The target was a metal-sensitive transcriptional regulator from Pseudomonadota, or possibly one domain of it: MSNPCHKKHLVKLNRVTGQVEAIKRMIDDQRYCVDIITQIKAARSALKSIELSILETHMQSCLEKSCQANSKEVLEQRIAEIMKLLRKYQ

The starting design was a 72-residue minibinder: NESSPGAGSPAGRRKLSIIAKIINKIGKIFGKVKKLDLMEDELTEEERKLKKKLIDEILDLLEELLAVDKSN

A model of the two together, with the target as the first chain:
């Protein structure tokens, strides 16, 4: 069991689920398109915040655990994984 | 003997201190990346370049961390 607990992000994700349900209702209600687009952008921003928090938690936990283990092979593997992830995120 | 120093030795404590400082720097720079990405839906070209530069700094620190781990 090496992954940190990401359950704290579920609260934020459940909020995004509610935002998506509200957007569906706005479409059904034929609300003004600018208002719908604004709410879609808010949901995207909320998802981006969750994505960044998961990446931050993963990176911090992996680096701390790898350095505590003092295993050269484990540290090098985890650093390589993190570098690969960050290069994709750029 | 070329074994890594133990965590309780003075040399081992110095290595762990250097590693902790590098990890702390990575965290601080990633905090700047987070703030930048959360400003708006779309970053300006200047902001995109800044994000790339900040991530490159983190990548450099990760390489530095590898170099510290390889030194005995």
């Amino acid at each position: 069991m090496s992954n940190p607990c990401h359950k704290k992000h579920l609260v934020k994700l459940n909020r995004v689920t509610g935002q998506v349900e509200a957007i569906k209702r706005m479409i059904d209600d034929q609300r003004y398109c600018v208002d719908i687009i604004t709410q879609i952008k808010a949901a995207r921003s909320a998802l981006k915040s969750i994505e960044l928090s998961i990446l931050e938690t993963h990176m911090q936990s992996c680096l701390e655990k790898s350095c505590q283990a003092n295993s050269k092979e484990v540290l090098e593997q985890r650093i390589a994984e993190i570098m690969k992830l960050l290069r994709k995120y750029q | 003997n070329e074994s890594s120093p133990g965590a309780g030795s003075p040399a081992g404590r110095r290595k762990l201190s250097i590693i902790a400082k590098i990890i702390n720097k990575i965290g601080k720079i990633f905090g700047k990346v987070k703030k930048l990405d959360l400003m708006e839906d779309e970053l300006t070209e200047e902001e995109r370049k800044l994000k790339k530069k900040l991530i490159d700094e983190i990548l450099d620190l990760l390489e530095e961390l590898l170099a510290v781990d390889k030194s005995n």

The site was almost entirely helical. It offered nonpolar target residues such as Leu52, Met59, Leu63, Ile79, Met83 and Leu86, along with charged ones such as Arg44, Lys48, Glu56 and Glu76. Two binder helices lay against it. All structures and binding effects described here were computed, not measured. Each round edited the baseline, the best design up to that point, and edited positions always belong to the binder.

## Round 1: Leu62Ala

Leu62, in the binder's second helix, rested on target Ile79 and Met83. For the Leu62Ala variant, predicted binding deteriorated sharply, and the baseline stood. No reliable bound structure emerged, but alanine was probably too small to fill this nonpolar patch.

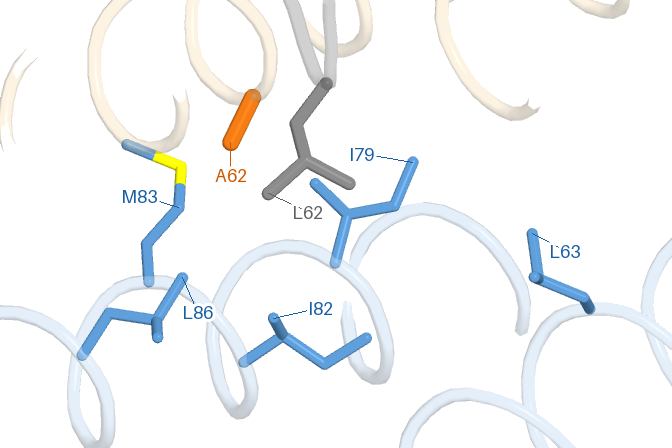
Leu62Ala, with the old side chain in gray, the new one in orange, and target residues including Ile79 and Met83 in blue. Only one of the repeated predictions is pictured each time, with dashes for its possible hydrogen bonds; the text goes by what most predictions agree on, which may be fewer bonds.

## Round 2: Lys52Arg+Leu65Gly+Asp69Gln

Lys52 made a backbone hydrogen bond to target Gln90, Leu65 touched target Ile79, and Asp69 met target Lys72 and Leu75, near the like-charged Glu76. The variant was predicted to bind about as tightly as the baseline and was set aside. Arg52 kept the backbone bond, Gly65 lost nearly all contact, and Gln69 reached target Ser66 and Cys67, hydrogen bonding to the Ser66 backbone. Gains and losses may have cancelled.

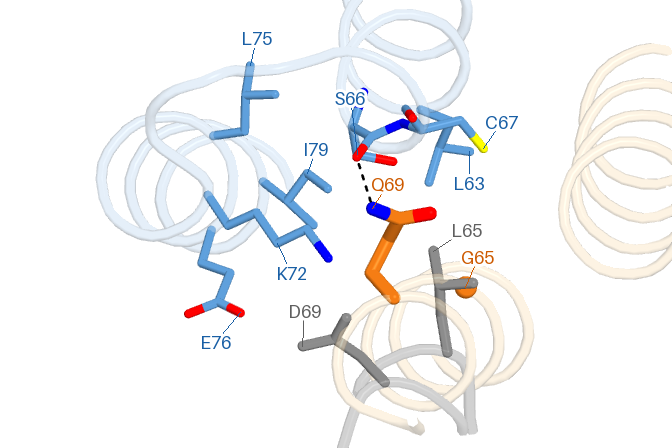
Asp69Gln and Leu65Gly with target Ser66, Cys67, Glu76 and Ile79.

## Round 3: Phe30Asp

Phe30, in the first helix, lay against target Leu55, Glu56 and Met59. With Phe30Asp, binding was expected to fall steeply, and the edit was dropped. The variant could not be placed with confidence. Aspartate probably both removed nonpolar packing and brought a negative charge near target Glu56.

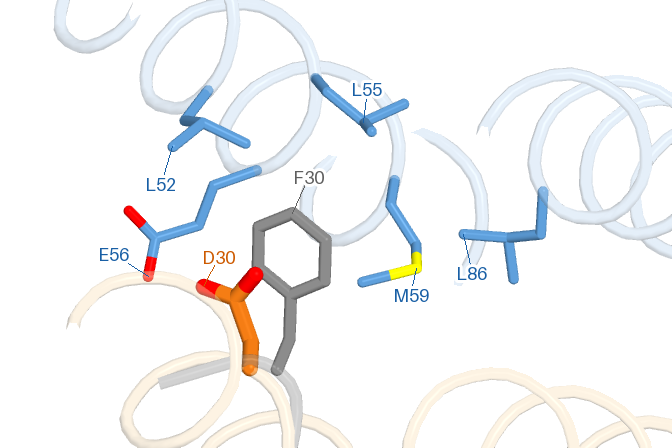
Phe30Asp laid onto the baseline's pose, with target Leu55, Glu56 and Met59.

## Round 4: Leu62Phe

Leu62Phe put a ring where leucine met target Ile79 and Met83. Judged against the baseline, it conferred little predicted change and was not kept. Phe62 also reached target Met59, Leu63, Ile82 and Leu86, while binder Ile26, Asp37 and Ile58 lost contacts. The position seemed to need nonpolar bulk, with no benefit beyond leucine's.

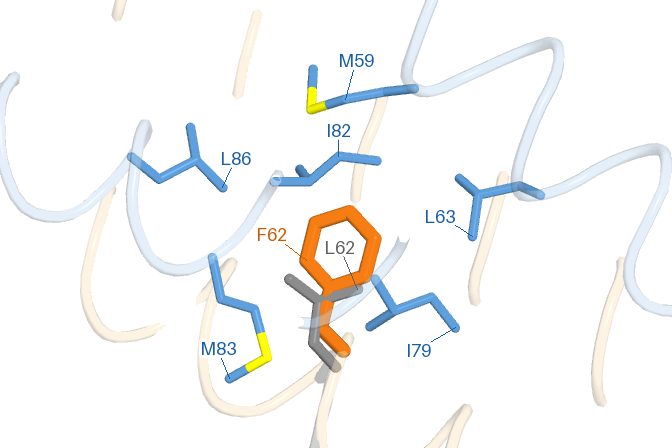
Leu62Phe among target Met59, Leu63, Ile79, Ile82, Met83 and Leu86.

## Round 5: Ile26Leu

Ile26, in the first helix, leaned on target Met59. The predicted outcome of Ile26Leu was a loss of affinity, so isoleucine stayed. Leu26 only grazed target Met59 and Leu63. The two side chains are isomers, which suggested that shape mattered: isoleucine branches closer to the backbone.

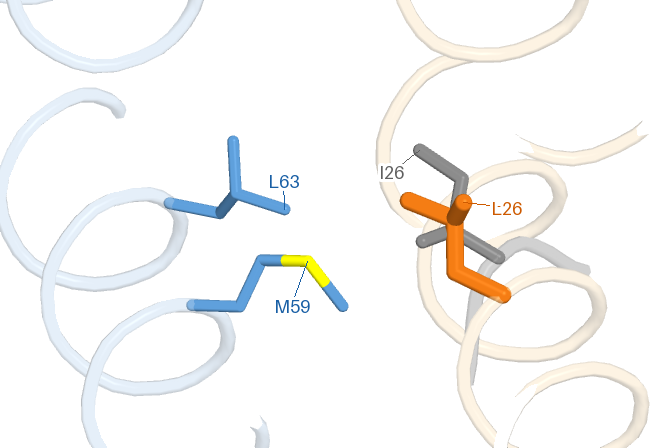
Ile26Leu beside target Met59 and Leu63.

## Round 6: Gly27Met

Gly27, in the first helix, scarcely reached target Gln60. For the Gly27Met variant, predicted binding improved, and it became the baseline. Met27 lay across target Glu56, Met59 and Gln60, although binder Ile26 and Lys34 lost some packing. Methionine probably filled vacant space, and it also favors a helix more than glycine does.

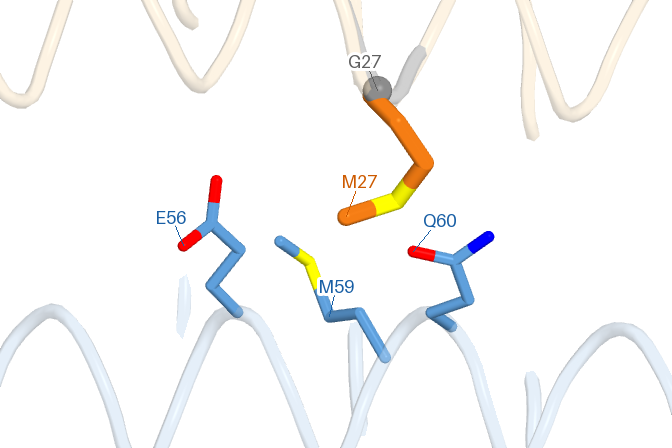
Gly27Met with target Glu56, Met59 and Gln60.

## Round 7: Leu38Trp

Leu38, in the first helix, contacted target Lys48, Ser49 and Leu52. The modelled Leu38Trp complex was about as tight as the baseline, which was retained. Trp38 touched target Ser45 instead. A new salt bridge from binder Glu40 to target Lys48 may have helped offset the lost packing.

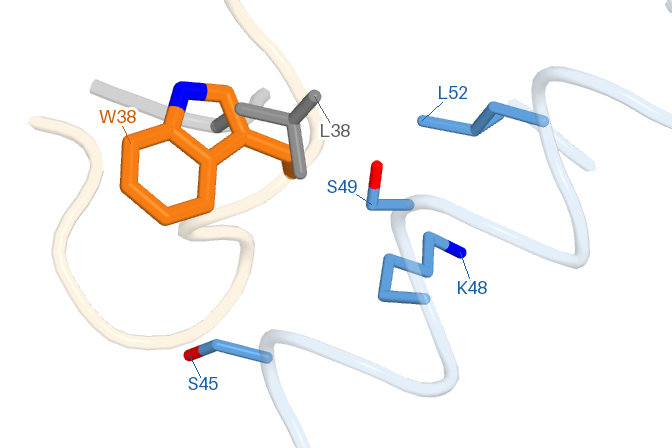
Leu38Trp with target Ser45, Lys48, Ser49 and Leu52.

## Round 8: Glu63Leu+Leu65Met+Leu66Ile

In the second helix, Glu63 touched target Met83, Leu65 met target Cys67 and Ile79, and Leu66 met target Glu76 and Ile79. Binding was expected to hold, and the edits were not kept. Met65 exchanged target Cys67 for Leu63, while the other positions kept their partners, consistent with a largely unaltered interface.

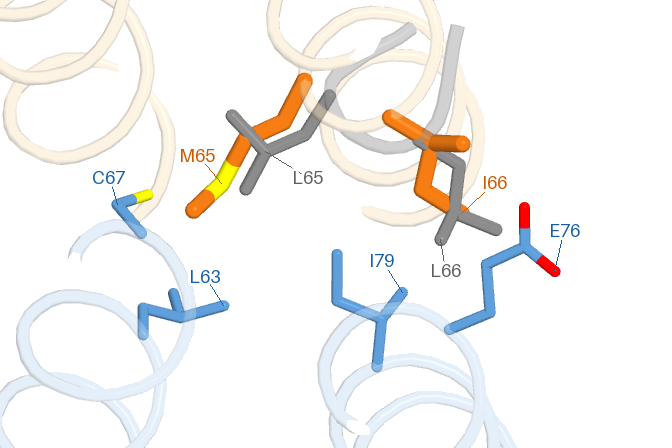
Leu65Met and Leu66Ile with target Leu63, Cys67, Glu76 and Ile79.

## Round 9: Ile26Met+Lys34Thr+Lys70Asn

Ile26 now rested on target Leu63. Lys34 touched target Leu52 and formed a salt bridge with Glu56, as binder Lys70 did with target Glu76. Together the edits diminished predicted binding and were discarded. Both bridges disappeared, and Met26 only brushed target Leu63. Any of these losses could have contributed.

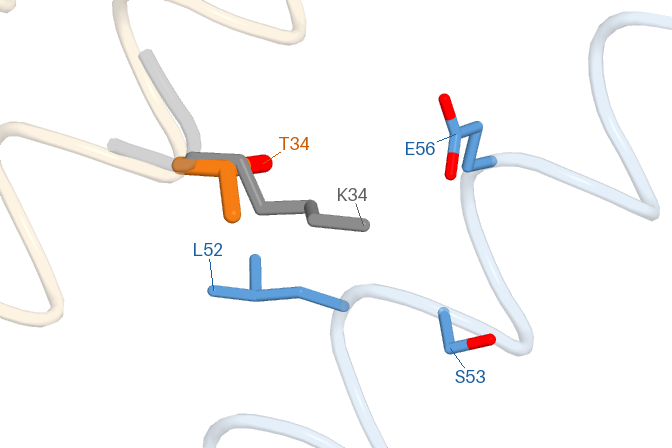
Lys34Thr with target Leu52, Ser53 and Glu56.

## Round 10: Asp37Ile

Asp37, in the first helix, touched target Lys48 and made a backbone hydrogen bond to it. The prediction for Asp37Ile was a gain of affinity, and the edit joined the baseline. Ile37 settled against target Lys48, Leu52 and Tyr89. A nonpolar side chain probably suited the leucine and the aromatic ring better than a carboxylate, which is costly to remove from water.

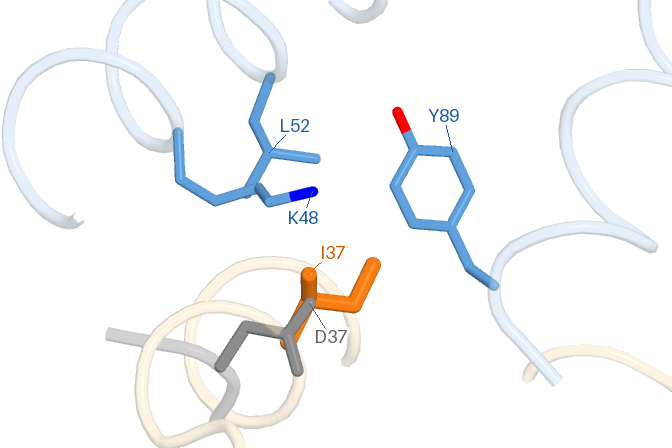
Asp37Ile with target Lys48, Leu52 and Tyr89.

## Round 11: Asp56Gln

Asp56, in the second helix, hydrogen bonded to target Gln90. For Asp56Gln, predicted binding persisted essentially unchanged, and aspartate stayed. Gln56 lost the bond, while binder Lys52 gained packing against target Gln90. That bond, at the end of the target chain, was probably worth little.

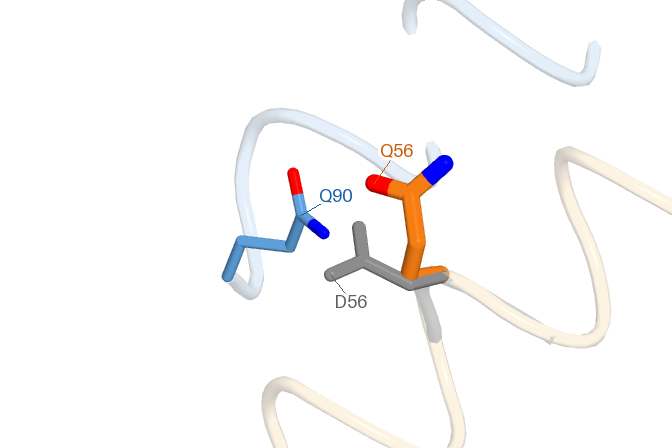
Asp56Gln beside target Gln90.

## Round 12: Glu40Asp+Leu66Ala+Lys70Met

Glu40 and Lys70 formed salt bridges with target Arg44 and Glu76, respectively, and Leu66 touched target Leu75, Glu76 and Ile79. The computed complex was about as tight as the baseline, which stood. Asp40 and Ala66 largely lost contact, but Met70 reached target Cys67, Lys72 and Leu75, perhaps compensating.

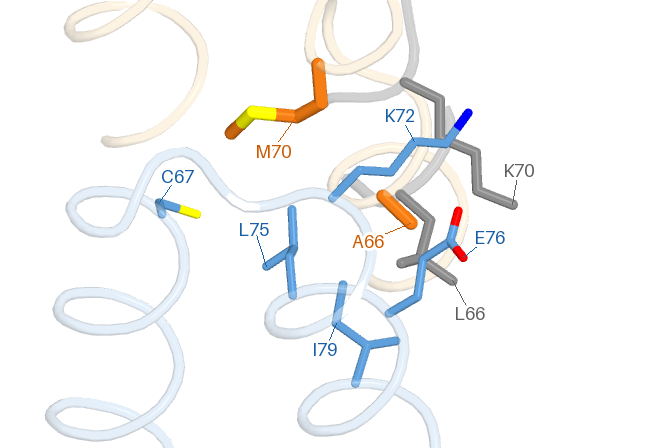
Leu66Ala and Lys70Met with target Cys67, Lys72, Leu75, Glu76 and Ile79.

## Round 13: Phe30Tyr

Phe30 now contacted target Leu55, Glu56, Met59 and Leu86. For Phe30Tyr, binding was expected to hold, and phenylalanine stayed. Tyr30 kept those partners and added a hydrogen bond to the backbone of target Leu52. Taken with Phe30Asp, this suggested that the ring's packing did most of the work.

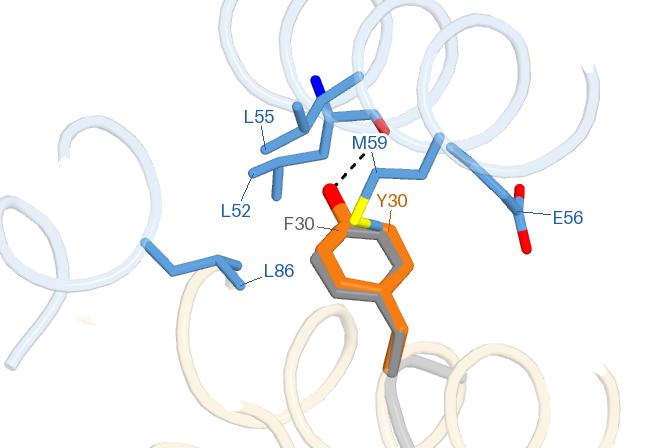
Phe30Tyr among target Leu52, Leu55, Glu56, Met59 and Leu86.

## Round 14: Ile19Leu+Leu65Phe+Asp69Ala

Ile19 touched target Cys67, Leu65 met target Cys67 and Ile79, and Asp69 met target Leu75. The combination improved predicted binding and became the baseline. Leu19 and Ala69 kept their partners, while Phe65 added target Leu63 and Ser66. Binder Leu16, Leu62 and Lys70 also gained contacts. Broader packing and the removal of an acid near target Glu76 were plausible causes, but no edit was tested alone.

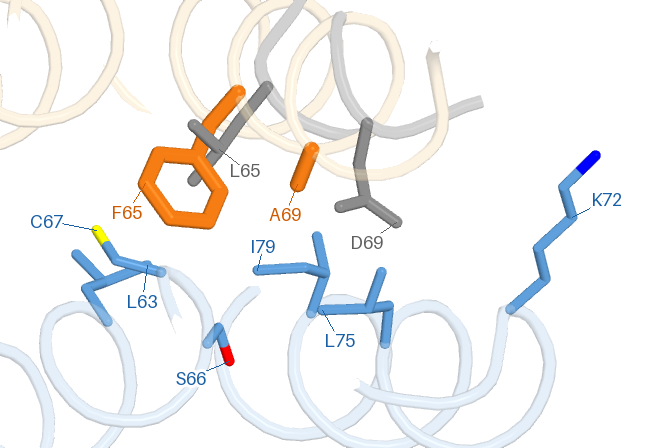
Leu65Phe and Asp69Ala with target Leu63, Ser66, Cys67, Leu75 and Ile79.

## Round 15: Leu59Met

Leu59, in the second helix, lay on target Met83, Leu86 and Arg87. The predicted outcome of Leu59Met was no appreciable change in affinity, and leucine stayed. Met59 had the same partners, probably because it offered similar nonpolar bulk.

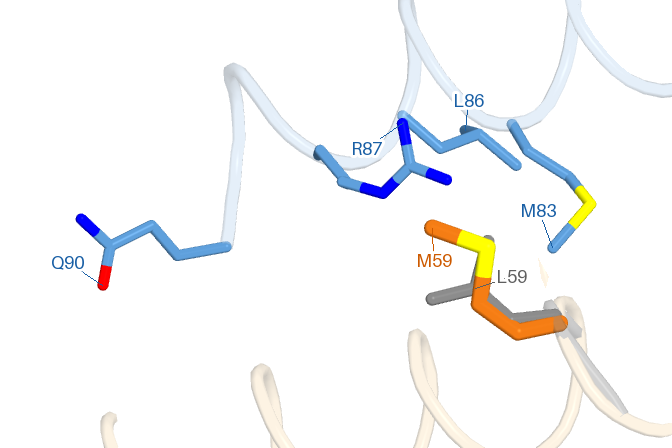
Leu59Met with target Met83, Leu86 and Arg87.

## Round 16: Ile55Glu+Glu63Lys+Ala69Glu

Ile55 sat against target Leu86, Tyr89 and Gln90, Glu63 against target Met83, and Ala69 against target Leu75. Predicted binding deteriorated, and the edits were dropped. Glu55 kept only target Gln90, Lys63 approached the like-charged target Arg87, and Glu69 still touched target Leu75. Lost nonpolar packing and charge repulsion may both have contributed.

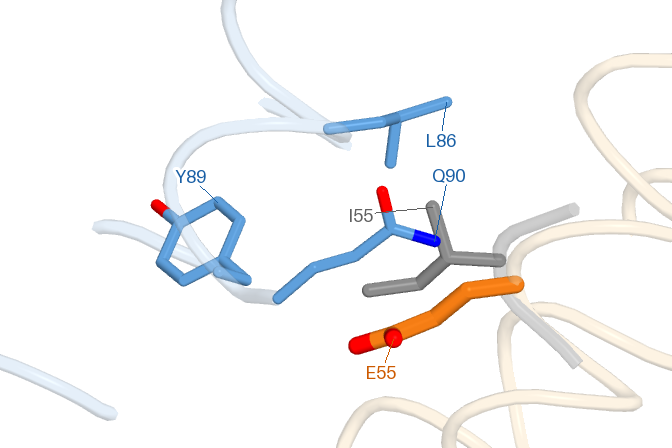
Ile55Glu with target Leu86, Tyr89 and Gln90.

## Round 17: Pro5Ala+Gly12Ala+Leu16Arg

Pro5, in a loop, and Gly12, in the first helix, had no lasting target contact, whereas Leu16 touched target Cys67. The variant was predicted to bind about as tightly as the baseline and was not adopted. Neither alanine engaged the target, and Arg16 only skimmed Cys67, suggesting that these positions contributed little.

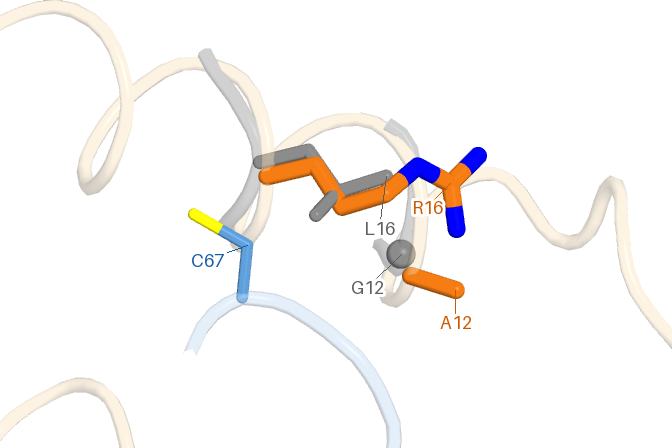
Leu16Arg and Gly12Ala with target Cys67.

## Round 18: Lys52Leu

Lys52, in the second helix, made a backbone hydrogen bond to target Gln90. With Lys52Leu, binding was expected to fall sharply, and the baseline stood. No dependable bound arrangement was found. The contacts did not explain the loss, since leucine has the same backbone.

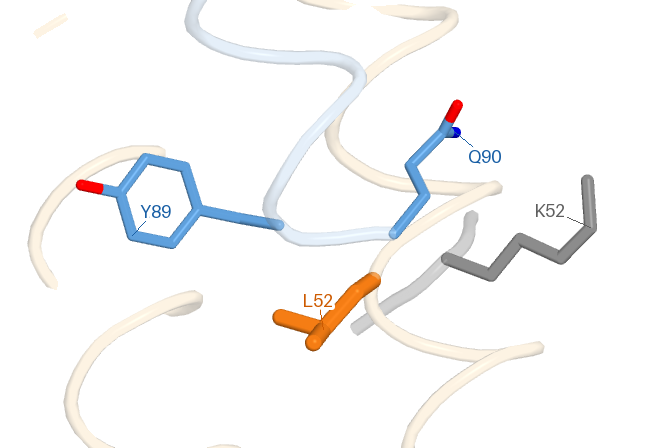
Lys52Leu laid onto the baseline's pose, with target Tyr89 and Gln90.

## What the predictions favored

The best design carried Ile19Leu+Gly27Met+Asp37Ile+Leu65Phe+Asp69Ala and was predicted to bind far better than the start, with a confidently modelled interface: NESSPGAGSPAGRRKLSILAKIINKIMKIFGKVKKLILMEDELTEEERKLKKKLIDEILDLLEEFLAVAKSN

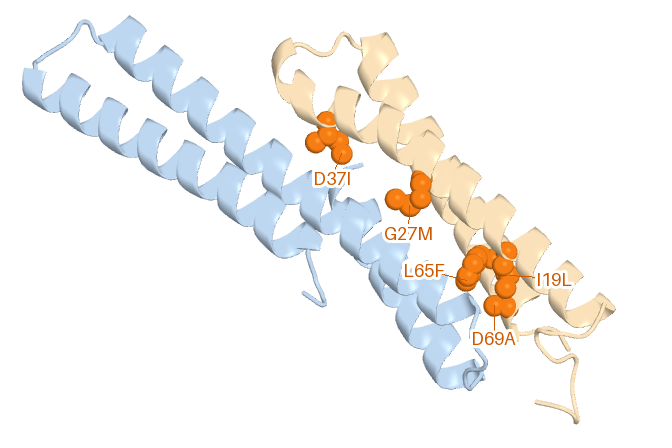
The whole final complex, with the target pale blue, the binder pale orange, and side chains that differ from the start as orange spheres.

The predictions favored an extended nonpolar face across both binder helices. On the first, this meant isoleucine at 26, methionine at 27 and an aromatic ring at 30, around target Met59 and Leu63, with isoleucine at 37 against target Leu52 and Tyr89. On the second, it meant leucine or phenylalanine at 62 and leucine or methionine at 59, along target Ile79, Met83 and Leu86. Support for binder Leu19, Ile55, Phe65 and Ala69, and for the salt bridge from Lys34 to target Glu56, came only from combined edits. Binder position 52 accepted lysine or arginine but not leucine, for reasons unknown.

The predictions argued against shrinking binder position 62, placing an acid at 30 or reshaping 26 and, less certainly, against an acid at 55 or a positive charge near target Arg87. Extra bulk helped at 27, where glycine had probably left room, but brought no predicted gain at 38 or 62, where leucine already met the target.